The starting design was an antibody Fv that sat against the bacterial FAD assembly factor SdhE, with VH making most of the contact and VL reaching one loop.

SdhE sequence: MNTQAPEHVDDLRRRLMYQSDHRGTKEMDIILGRFARDYVPDFSAEELADYANVLQLNDVDLYNWVTGQATPPANVVTPVLRKLLDHQPFDR

Starting Fv: VH: QVQLVQSGAEVKKPGASVKVSCKAFGYTSGYHPMHWVRQAPGQGLEWVGWIIPFFGTANYAQKFQGRVTMTRDTSISTAYMELSRLRSDDTAVYYCARARPGRPGLDIWGQGTMVTVSS VL: DIQMTQSPSSVSASVGDRVTIACRASESNEHNLNWYQQRPGKAPQLLIYAADNLESGVPSRFSGSGSGTDFTLTINSLQPEDFATYYCQQKEGQTTTFGGGTKLEIK

Computed backbone of the complex, before any changes:
């Protein structure tokens, strides 16, 4: 497919999985990579679009929110960001 | 139930070190920091620092920089705070307290560990 | 380096009174101010998070308000079990600071 076509849901899903593993720091690769593996396979198109916007946020902000160093502003919180903040990869 | 259980009381001489443990039950720490907070007798709460057990990264209050070390053993869900070169004004109850994902506030606290530094 | 100033340092009040405790931060924050209750001989307990959100299980007579640098904790209709010391706490980036505490004594 050439670059003129709209991004299909399957291509978007694959791109977001890749972006989640390739943030550029060990901590963010782990945090987002694990979240993506747990959630992104089952995301709807709406959830994929939401997550795409989450991945455009500043990684320092995301790190601080996920680790409890800061609280995200209410206007930034989306359903997918909430899922990320609540993600507990070590709970059983 | 979720709880934090700390090691028992310690009596130390000036110049010694103390290592306090904090074991988590009923949850896995994940990405949340474990905080350490102390309280000298009759005094207020004083933040010492935190550690994120999953990554092992720590941040200390400036007052304690160079004297405190925070570590963990994730295999037994335990965080540690070690304070060196003790002096009498380090006498305090030392608490561990967890941060939680997505919300501010330290919602679960250990029972406290009394550390007494006396000649 | 955020400094937290709590006032008053102590207060005596009667059951049924309305009590207000103030906390002032040296720098503005993003509503990262929390309130704790500490009963004698016990660890602190979270009462209010993010300035005005009641923690689960906290009675509705407790409320928080404020923004920027000025915050208050209010106890409406003071009860005997509210005898305790109250602390505010602020997070700024990776650091945490507690206020000096307010001891509430029941007359």
């Amino acid at each position: 497919m050439n670059t003129q076509a709209p991004e299909h849901v399957d291509d978007l899903r694959r791109r977001l999985m890749y972006q989640s593993d390739h943030r550029g720091t060990k901590e963010m690769d782990i945090i987002l990579g694990r979240f993506a593996r747990d959630y992104v396979p089952d995301f709807s198109a709406e959830e994929l679009a939401d997550y795409a916007n989450v991945l455009q946020l500043n990684d320092v902000d995301l790190y601080n929110w996920v680790t409890g160093q800061a609280t995200p502003p209410a206007n930034v919180v989306t359903p997918v960001l909430r899922k990320l903040l609540d993600h507990q990869p070590f709970d059983r | 139930q979720v709880q934090l259980v700390q090691s028992g009381a310690e009596v130390k001489k000036p110049g010694a070190s103390v290592k306090v443990s904090c074991k988590a039950f009923g949850y896995t720490s994940g990405y949340h920091p474990m905080h350490w907070v102390r309280q000298a007798p009759g005094q207020g709460l004083e933040w010492v620092g935190w550690i994120i057990p999953f990554f092992g990264t720590a941040n200390y209050a400036q007052k304690f920089q160079g004297r405190v070390t925070m570590t963990r053993d994730t295999s037994i869900s335990t965080a540690y705070m070690e304070l060196s070169r003790l002096r009498s004004d380090d006498t305090a109850v030392y608490y561990c307290a967890r941060a939680r994902p997505g919300r501010p506030g330290l919602d679960i606290w250990g029972q406290g560990t009394m550390v007494t530094v006396s000649s | 380096d955020i400094q937290m100033t709590q006032s008053p340092s102590s207060v005596s009040a009667s059951v049924g009174d309305r009590v207000t405790i103030a906390c002032r931060a040296s720098e503005s924050n993003e509503h990262n101010l929390n309130w704790y209750q500490q009963r004698p001989g016990k660890a602190p307990q979270l009462l209010i998070y993010a300035a005005d959100n009641l923690e689960s299980g906290v009675p509705s007579r407790f409320s928080g308000s404020g923004s920027g640098t000025d915050f208050t904790l209010t106890i409406n209709s003071l009860q005997p079990e509210d005898f305790a010391t109250y602390y505010c706490q602020q997070k700024e980036g990776q650091t945490t600071t507690f206020g000096g505490g307010t001891k509430l004594e029941i007359k």

Numbering is sequential along each chain; binder residues carry VH or VL, and the rest are SdhE's. VH Tyr31, VH Phe54 and VH Phe55 covered a largely nonpolar patch formed by Ile30, Ile31, Val66, Pro89 and Phe90. Beside it, VH Ile52 rested on Thr67 and VH Trp50 on Gln69, while VL Lys91 and VL Asn32 hydrogen-bonded to the loop running from Gly68 to Thr71. All structures and effects here came from a prediction model's assessment of the interface, not from measurement.

The first trial put asparagine in place of VH Phe55, leucine in place of VH Pro101 and arginine in place of VL Lys91. The modelled interaction got much weaker. VH Phe55 had lain against Glu27 and Ile31, a surface that a small amide would probably cover poorly, but the variant could not be placed reliably enough to check.

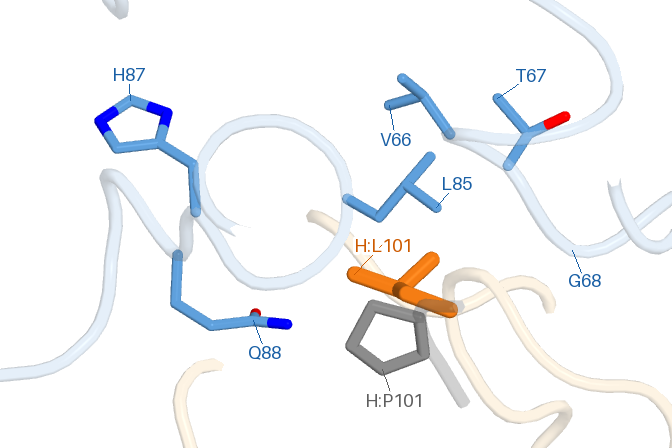
Leucine (orange) in place of VH Pro101 (gray), laid onto the baseline pose, with SdhE residues including Leu85 and Gln88 in blue. These views use one predicted model apiece and draw its polar contacts as dashes; a bond that most other predictions lack is treated as absent in the text.

Trial 2 used histidine in place of VH Trp50, asparagine in place of VH Ile52 and serine in place of VL Lys91, for a large predicted loss. The original side chains had together held the stretch from Thr67 to Gln69. Less bulk there may have loosened the fit, although the new contacts were uncertain.

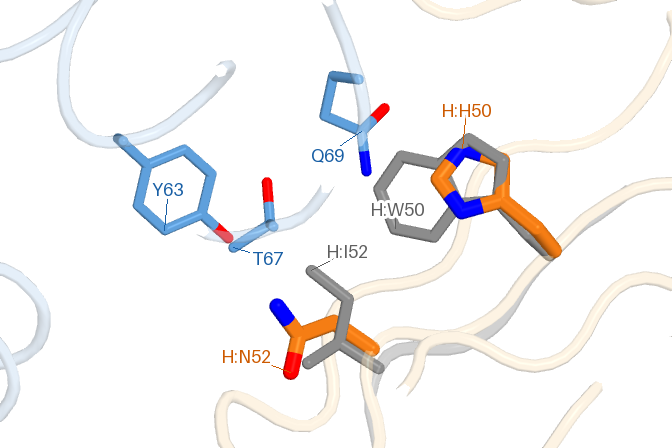
VH Asn52 and VH His50 superimposed on the baseline pose, beside Tyr63, Thr67 and Gln69.

Next came methionine in place of VH Gly30, glutamine in place of VH Ile52 and isoleucine in place of VH Pro101. The calculation strongly disfavored them and gave no dependable pose. Of the residues replaced, only VH Ile52 had made substantial contact, with Thr67; the other two had merely grazed the region around Gln88.

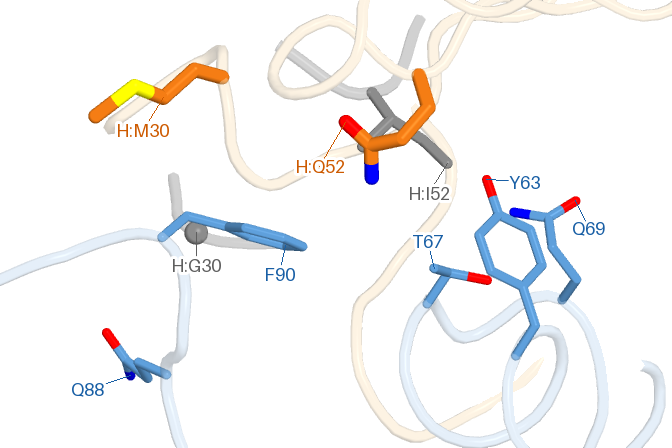
The VH Gln52 and VH Met30 substitutions, with Thr67, Gln69, Gln88 and Phe90.

In trial 4, lysine in place of VH Tyr31, histidine in place of VH Phe54 and asparagine in place of VL Lys91 were predicted to be very harmful. The geometry was unresolved, but both aromatic rings had covered the nonpolar patch, where charged or polar replacements would presumably shed water for little return.

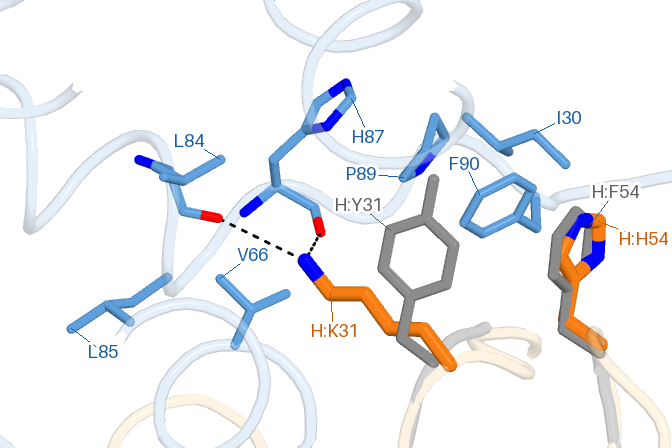
The VH Lys31 and VH His54 substitutions, with Ile30, Val66, Pro89 and Phe90.

Trial 5 combined serine in place of VH Thr28, leucine in place of VH Gly30, tyrosine in place of VH Trp50 and valine in place of VH Pro104. The predicted effect was strongly negative. VH Thr28 had touched Phe90 and bonded to its backbone, and VH Trp50 had covered Gln69. Without a trustworthy structure, the cause remained open.

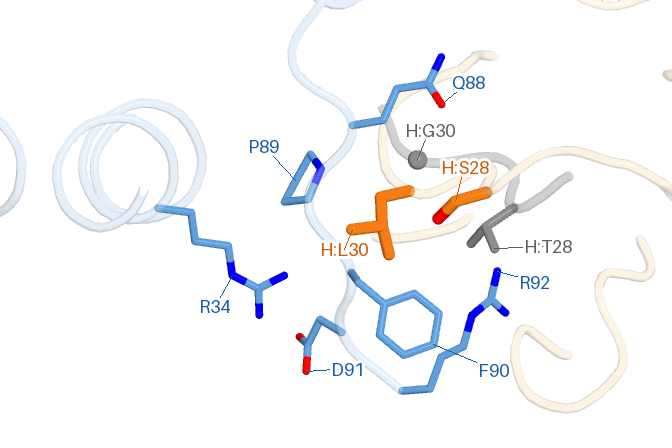
The VH Ser28 and VH Leu30 substitutions, near Arg34 and the Gln88 to Arg92 segment.

With phenylalanine in place of VH Tyr31, tyrosine in place of VH Trp50 and glutamate in place of VH Pro101, the modelled interaction got weaker in trial 6. These substitutions removed a hydroxyl, shrank the ring that had met Gln69 and added a charge where proline had brushed Leu85. How the new side chains settled was unclear.

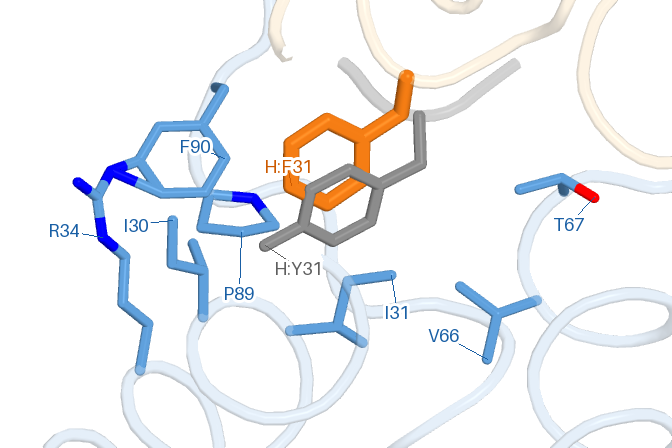
Phenylalanine in place of VH Tyr31, among Ile31, Val66, Pro89 and Phe90.

Trial 7 introduced leucine in place of VH Gly30, aspartate in place of VH Tyr31, leucine in place of VH Phe55 and phenylalanine in place of VH Pro104. The predicted loss was large, and no clear arrangement emerged. Both rings that had met Ile31 were gone, and a carboxylate seemed an unlikely partner for that hydrocarbon surface.

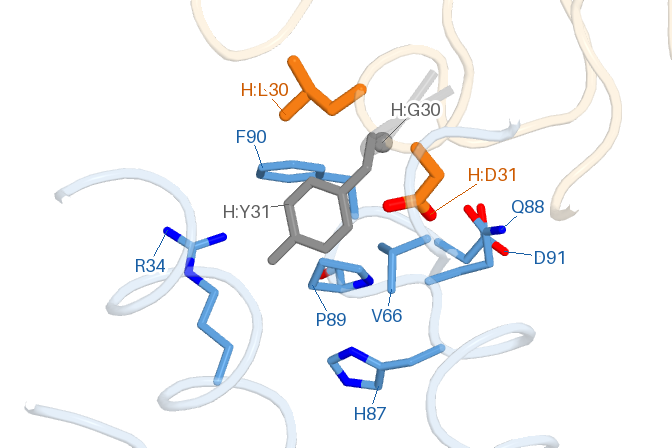
VH Asp31 and VH Leu30 laid onto the baseline pose, near Val66, Pro89 and Phe90.

Tyrosine in place of VH Gly30, glycine in place of VL Asn32 and lysine in place of VL Gly93 made up trial 8, which the calculation heavily disfavored. Glycine had no side chain to take over the hydrogen bond to Thr71, and the larger residues may have crowded Phe90 and Gln69. The pose was too uncertain to confirm either idea.

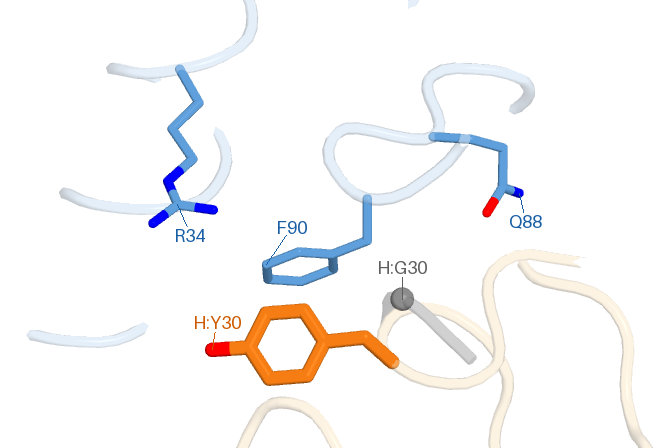
Tyrosine in place of VH Gly30, overlaid on the baseline pose with Arg34, Gln88 and Phe90.

Trial 9 put leucine in place of VH Tyr31, phenylalanine in place of VH His32, serine in place of VH Trp50 and proline in place of VH Phe55. This was predicted to be harmful. No reliable complex was obtained, though removing three rings that had rested on Ile31, Gln69 and their neighbors was a plausible cause.

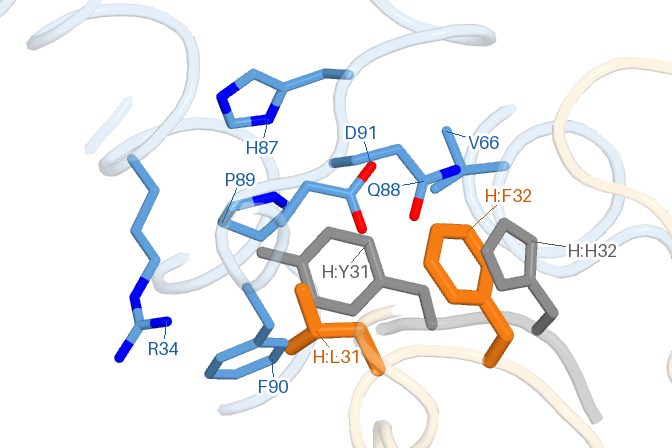
VH Leu31 and VH Phe32 superimposed on the baseline pose, with Val66, Gln88 and Pro89.

For trial 10, with tyrosine in place of VH Trp50, methionine in place of VH Gly102 and glycine in place of VH Pro104, the predicted effect was negative. Previously VH Gly102 had skimmed Arg82 and Leu85, and VH Pro104 had skimmed Thr71. The smaller ring at Gln69 might have mattered, but the placement was doubtful. The starting design remained the baseline.

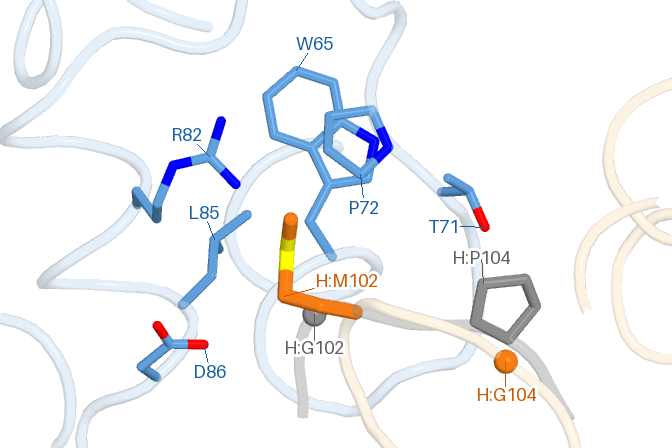
The VH Met102 and VH Gly104 substitutions, with Thr71, Pro72, Arg82 and Leu85.

Trial 11 brought serine in place of VH Arg103, alanine in place of VH Pro104 and phenylalanine in place of VL Thr96. The modelled interaction got much stronger, and this became the baseline. Where proline had only grazed Thr71, VH Ala104 lay against Gln69 and Ala70 and hydrogen-bonded to Thr71 through its backbone, perhaps because removing the proline ring freed an amide NH. VL Phe96 reached Gln69 and VH Ser103 lightly touched the same loop, both from positions that had lacked steady contact.

Elsewhere, VL Ala50 met Thr71 and VH Phe54 met Pro89, while VH Thr28 left Phe90 and VL Lys91 lost its bond to Gly68. A closer fit around the loop probably outweighed those losses, though no substitution could be credited alone.

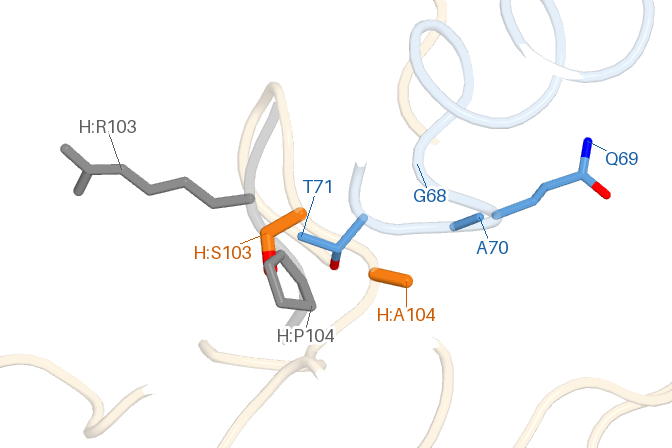
The VH Ala104 and VH Ser103 substitutions, beside Gly68, Gln69, Ala70 and Thr71.

On that baseline, trial 12 tested alanine in place of VH Gly30, phenylalanine in place of VH Tyr31, leucine in place of VH Ile52 and arginine in place of VH Phe55. A large predicted loss followed, with no credible pose. Arginine could in principle pair with Glu27, but VH Phe55 had also covered Ile30 and Ile31, which a charged group would likely suit less well.

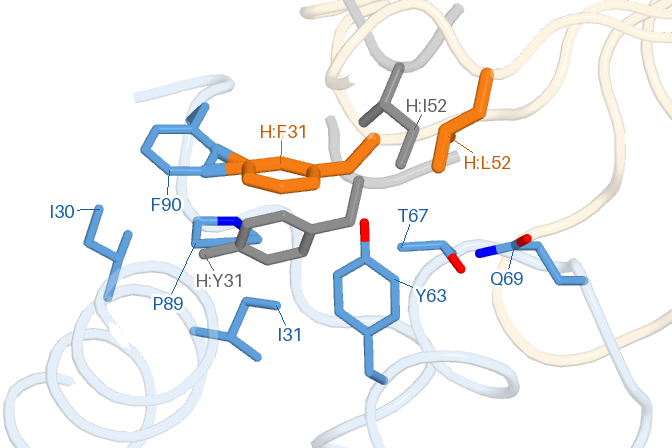
The VH Phe31 and VH Leu52 substitutions, with Ile31, Tyr63, Thr67 and Pro89.

Valine in place of VH Thr28, arginine in place of VH His32 and isoleucine in place of VL Asn29 were disfavored by the calculation in trial 13. VH Val28 exchanged threonine's hydrogen bond to Gln88 for a main-chain bond with Asp91, VH Arg32 leaned on Gly68, and VL Ile29 made no steady contact. Despite new contacts with Tyr63 and Glu27, VH Phe54 left Arg34, and Thr71 lost both its bond to VH Ala104 and its contact with VL Ala50, which may explain the result.

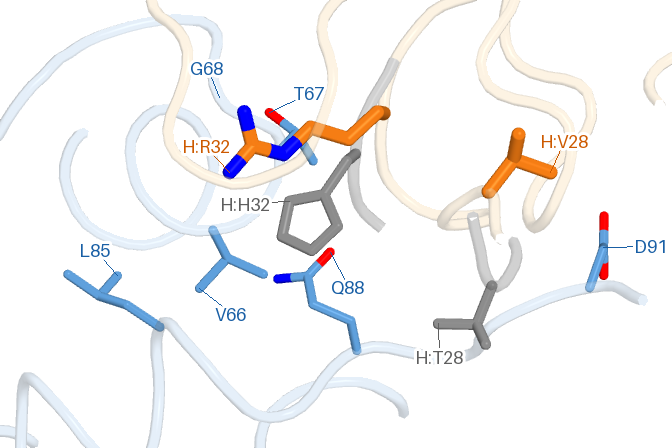
The VH Arg32 and VH Val28 substitutions, with Val66, Gly68, Gln88 and Asp91.

Trial 14 had leucine in place of VH Ser29, serine in place of VH His32 and histidine in place of VH Gly102, and was predicted to be very harmful. VH His102 settled against Leu85, which glycine had only brushed, while the other two made little or no contact. VH Thr28 regained Phe90 and VH Tyr31 bonded to Gln88, but VH Phe54 left Phe90 and VH Ala104 lost its hold on Ala70 and Thr71. The added bulk may have displaced CDR-H3.

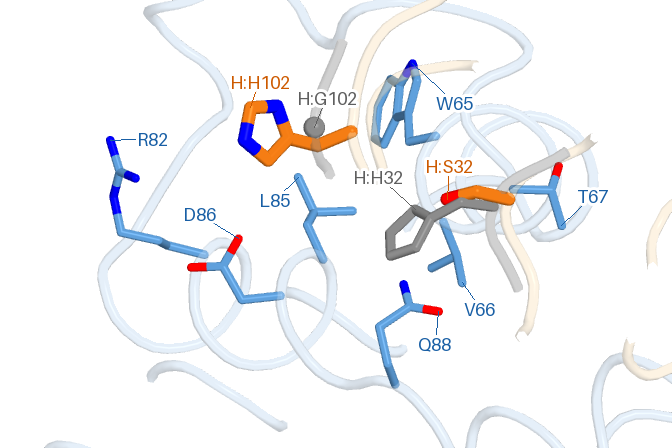
The VH His102 and VH Ser32 substitutions, with Thr67, Arg82, Leu85 and Gln88.

Trial 15 combined asparagine in place of VH Ser29, arginine in place of VH His32, valine in place of VH Pro33 and glutamate in place of VL Asn32. The predicted effect was positive, and all four were carried forward. The three VH positions had previously made little or no contact. Now VH Asn29 bonded to the His87 backbone and touched Gln88, VH Arg32 bonded to the Val66 backbone and lay along Thr67, and VH Val33 made a main-chain hydrogen bond with Thr67 and touched Gln69. VL Glu32 kept the Ala70 contact and added bonds to the side chain and backbone of Thr71, while VH Tyr31 lost contact with Thr67.

The same arginine had been part of a predicted loss in trial 13, so its companions probably mattered. Valine, unlike proline, could offer a backbone NH and may have helped align CDR-H1.

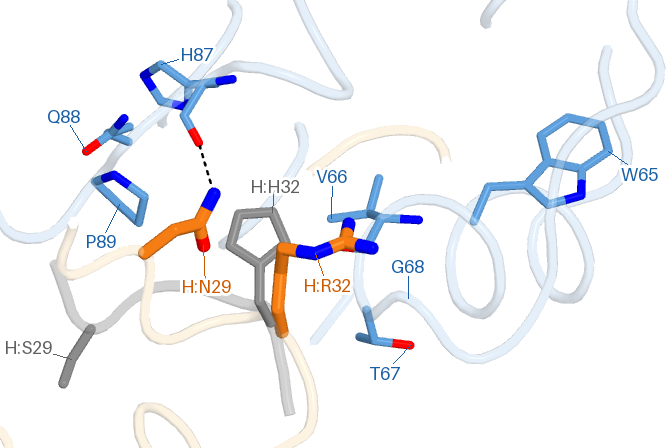
The VH Arg32 and VH Asn29 substitutions, with Val66, Thr67, His87 and Gln88.

With threonine in place of VH Asn29, glutamate in place of VH Tyr31 and tyrosine in place of VH Ala104, the modelled interaction got much weaker in trial 16. All three positions fell back to glancing contact, giving up respectively the His87 bond, the packing against Ile31, Val66 and Pro89, and the hold on Ala70 and Thr71. VL Glu32 also lost part of its grip. Glutamate was probably too polar for the nonpolar patch, and tyrosine too large beside the loop.

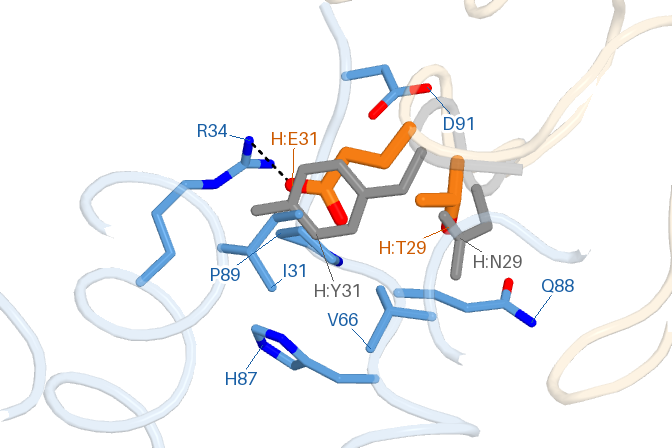
The VH Glu31 and VH Thr29 substitutions, with Ile31, Val66, His87 and Pro89.

In trial 17, leucine in place of VH Gly30, aspartate in place of VL Glu30 and asparagine in place of VL Lys91 were predicted to be helpful, and they entered the baseline. VH Leu30 rested on Phe90, which glycine had scarcely reached, and VH Tyr31 joined it there. VL Asn91 replaced lysine's packing against Gln69 with a hydrogen bond to that residue's backbone, while VL Asp30, like its predecessor, made no steady contact. These additions apparently outweighed reduced contact of VH Val33 with Gln69 and of VL Glu32 with Thr71. Both the leucine and the asparagine had appeared in disfavored sets, but always alongside replacement of an interface aromatic.

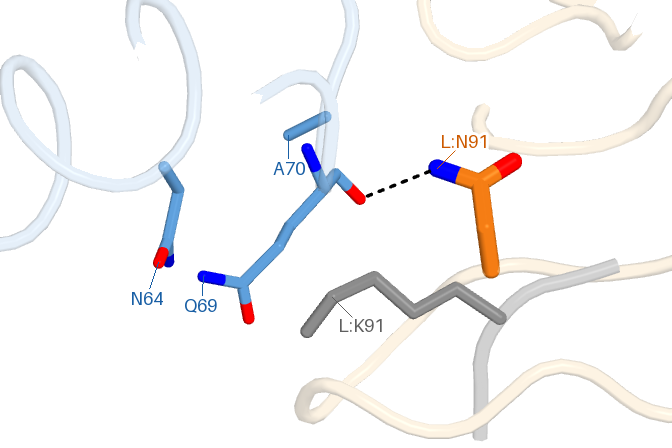
Asparagine in place of VL Lys91, with Asn64, Gln69 and Ala70.

Trial 18 put glycine in place of VH Leu30, proline in place of VH Val33 and arginine in place of VL Asn91. The predicted loss was large. VL Arg91 kept the bond to Gln69 and added packing there and on Ala70, so the two VH reversions were the likelier cause. Glycine gave up Phe90, and proline touched Thr67 without the main-chain bond. Their CDR-H1 neighbors also lost hydrogen bonds to the His87 and Trp65 backbones and a contact with Phe90.

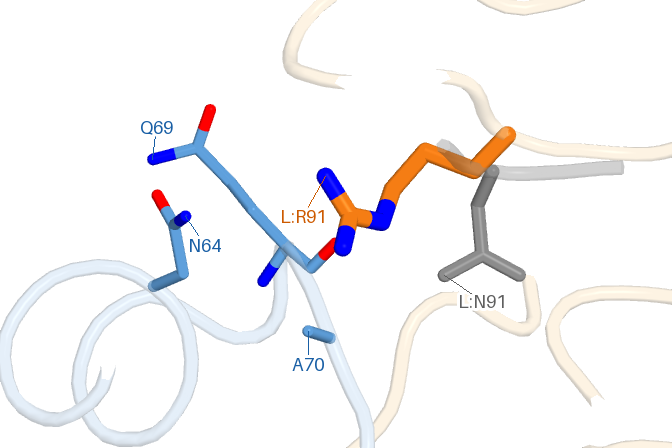
Arginine in place of VL Asn91, with Asn64, Gln69 and Ala70.

The best design overall was that of trial 17, which accumulated the substitutions of trials 11, 15 and 17. Its interface was confidently modelled, and its predicted interaction was much stronger than at the start.

Final Fv: VH: QVQLVQSGAEVKKPGASVKVSCKAFGYTNLYRVMHWVRQAPGQGLEWVGWIIPFFGTANYAQKFQGRVTMTRDTSISTAYMELSRLRSDDTAVYYCARARPGSAGLDIWGQGTMVTVSS VL: DIQMTQSPSSVSASVGDRVTIACRASESNDHELNWYQQRPGKAPQLLIYAADNLESGVPSRFSGSGSGTDFTLTINSLQPEDFATYYCQQNEGQTFTFGGGTKLEIK

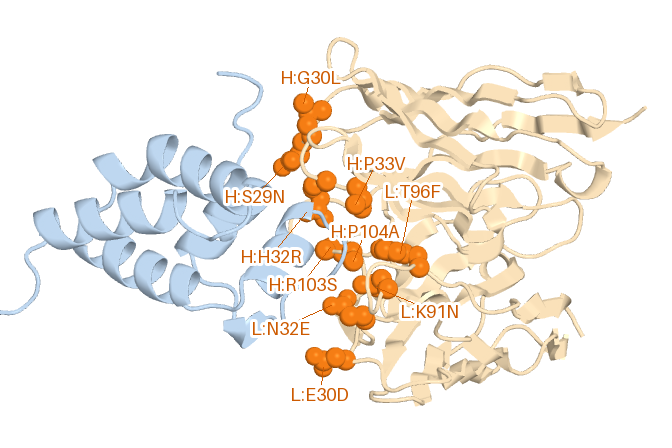
The whole final complex, with SdhE in pale blue, the Fv in pale orange and side chains that differ from the start as orange spheres.

Taken together, the predictions favored a binder that covered SdhE's nonpolar patch with aromatic and aliphatic side chains: VH Tyr31, VH Phe54 and VH Phe55, with VH Leu30 on Phe90. They also favored keeping VH Ile52 on Thr67 and meeting Gln69 with two rings, VH Trp50 and VL Phe96. Around this packing, they favored hydrogen bonds to SdhE's exposed backbone, from the polar side chains of VH Asn29, VH Arg32, VL Glu32 and VL Asn91. VH Val33 and the small VH Ala104 added bonds through their own main chains.

The calculation disfavored every set that replaced an original aromatic of that core or VH Ile52, even conservatively. It also argued against charge at VH position 31, proline at VH positions 33 and 104, and bulk at VH positions 102 and 104. Since substitutions always came in groups, each of these preferences was an inference from predicted combinations.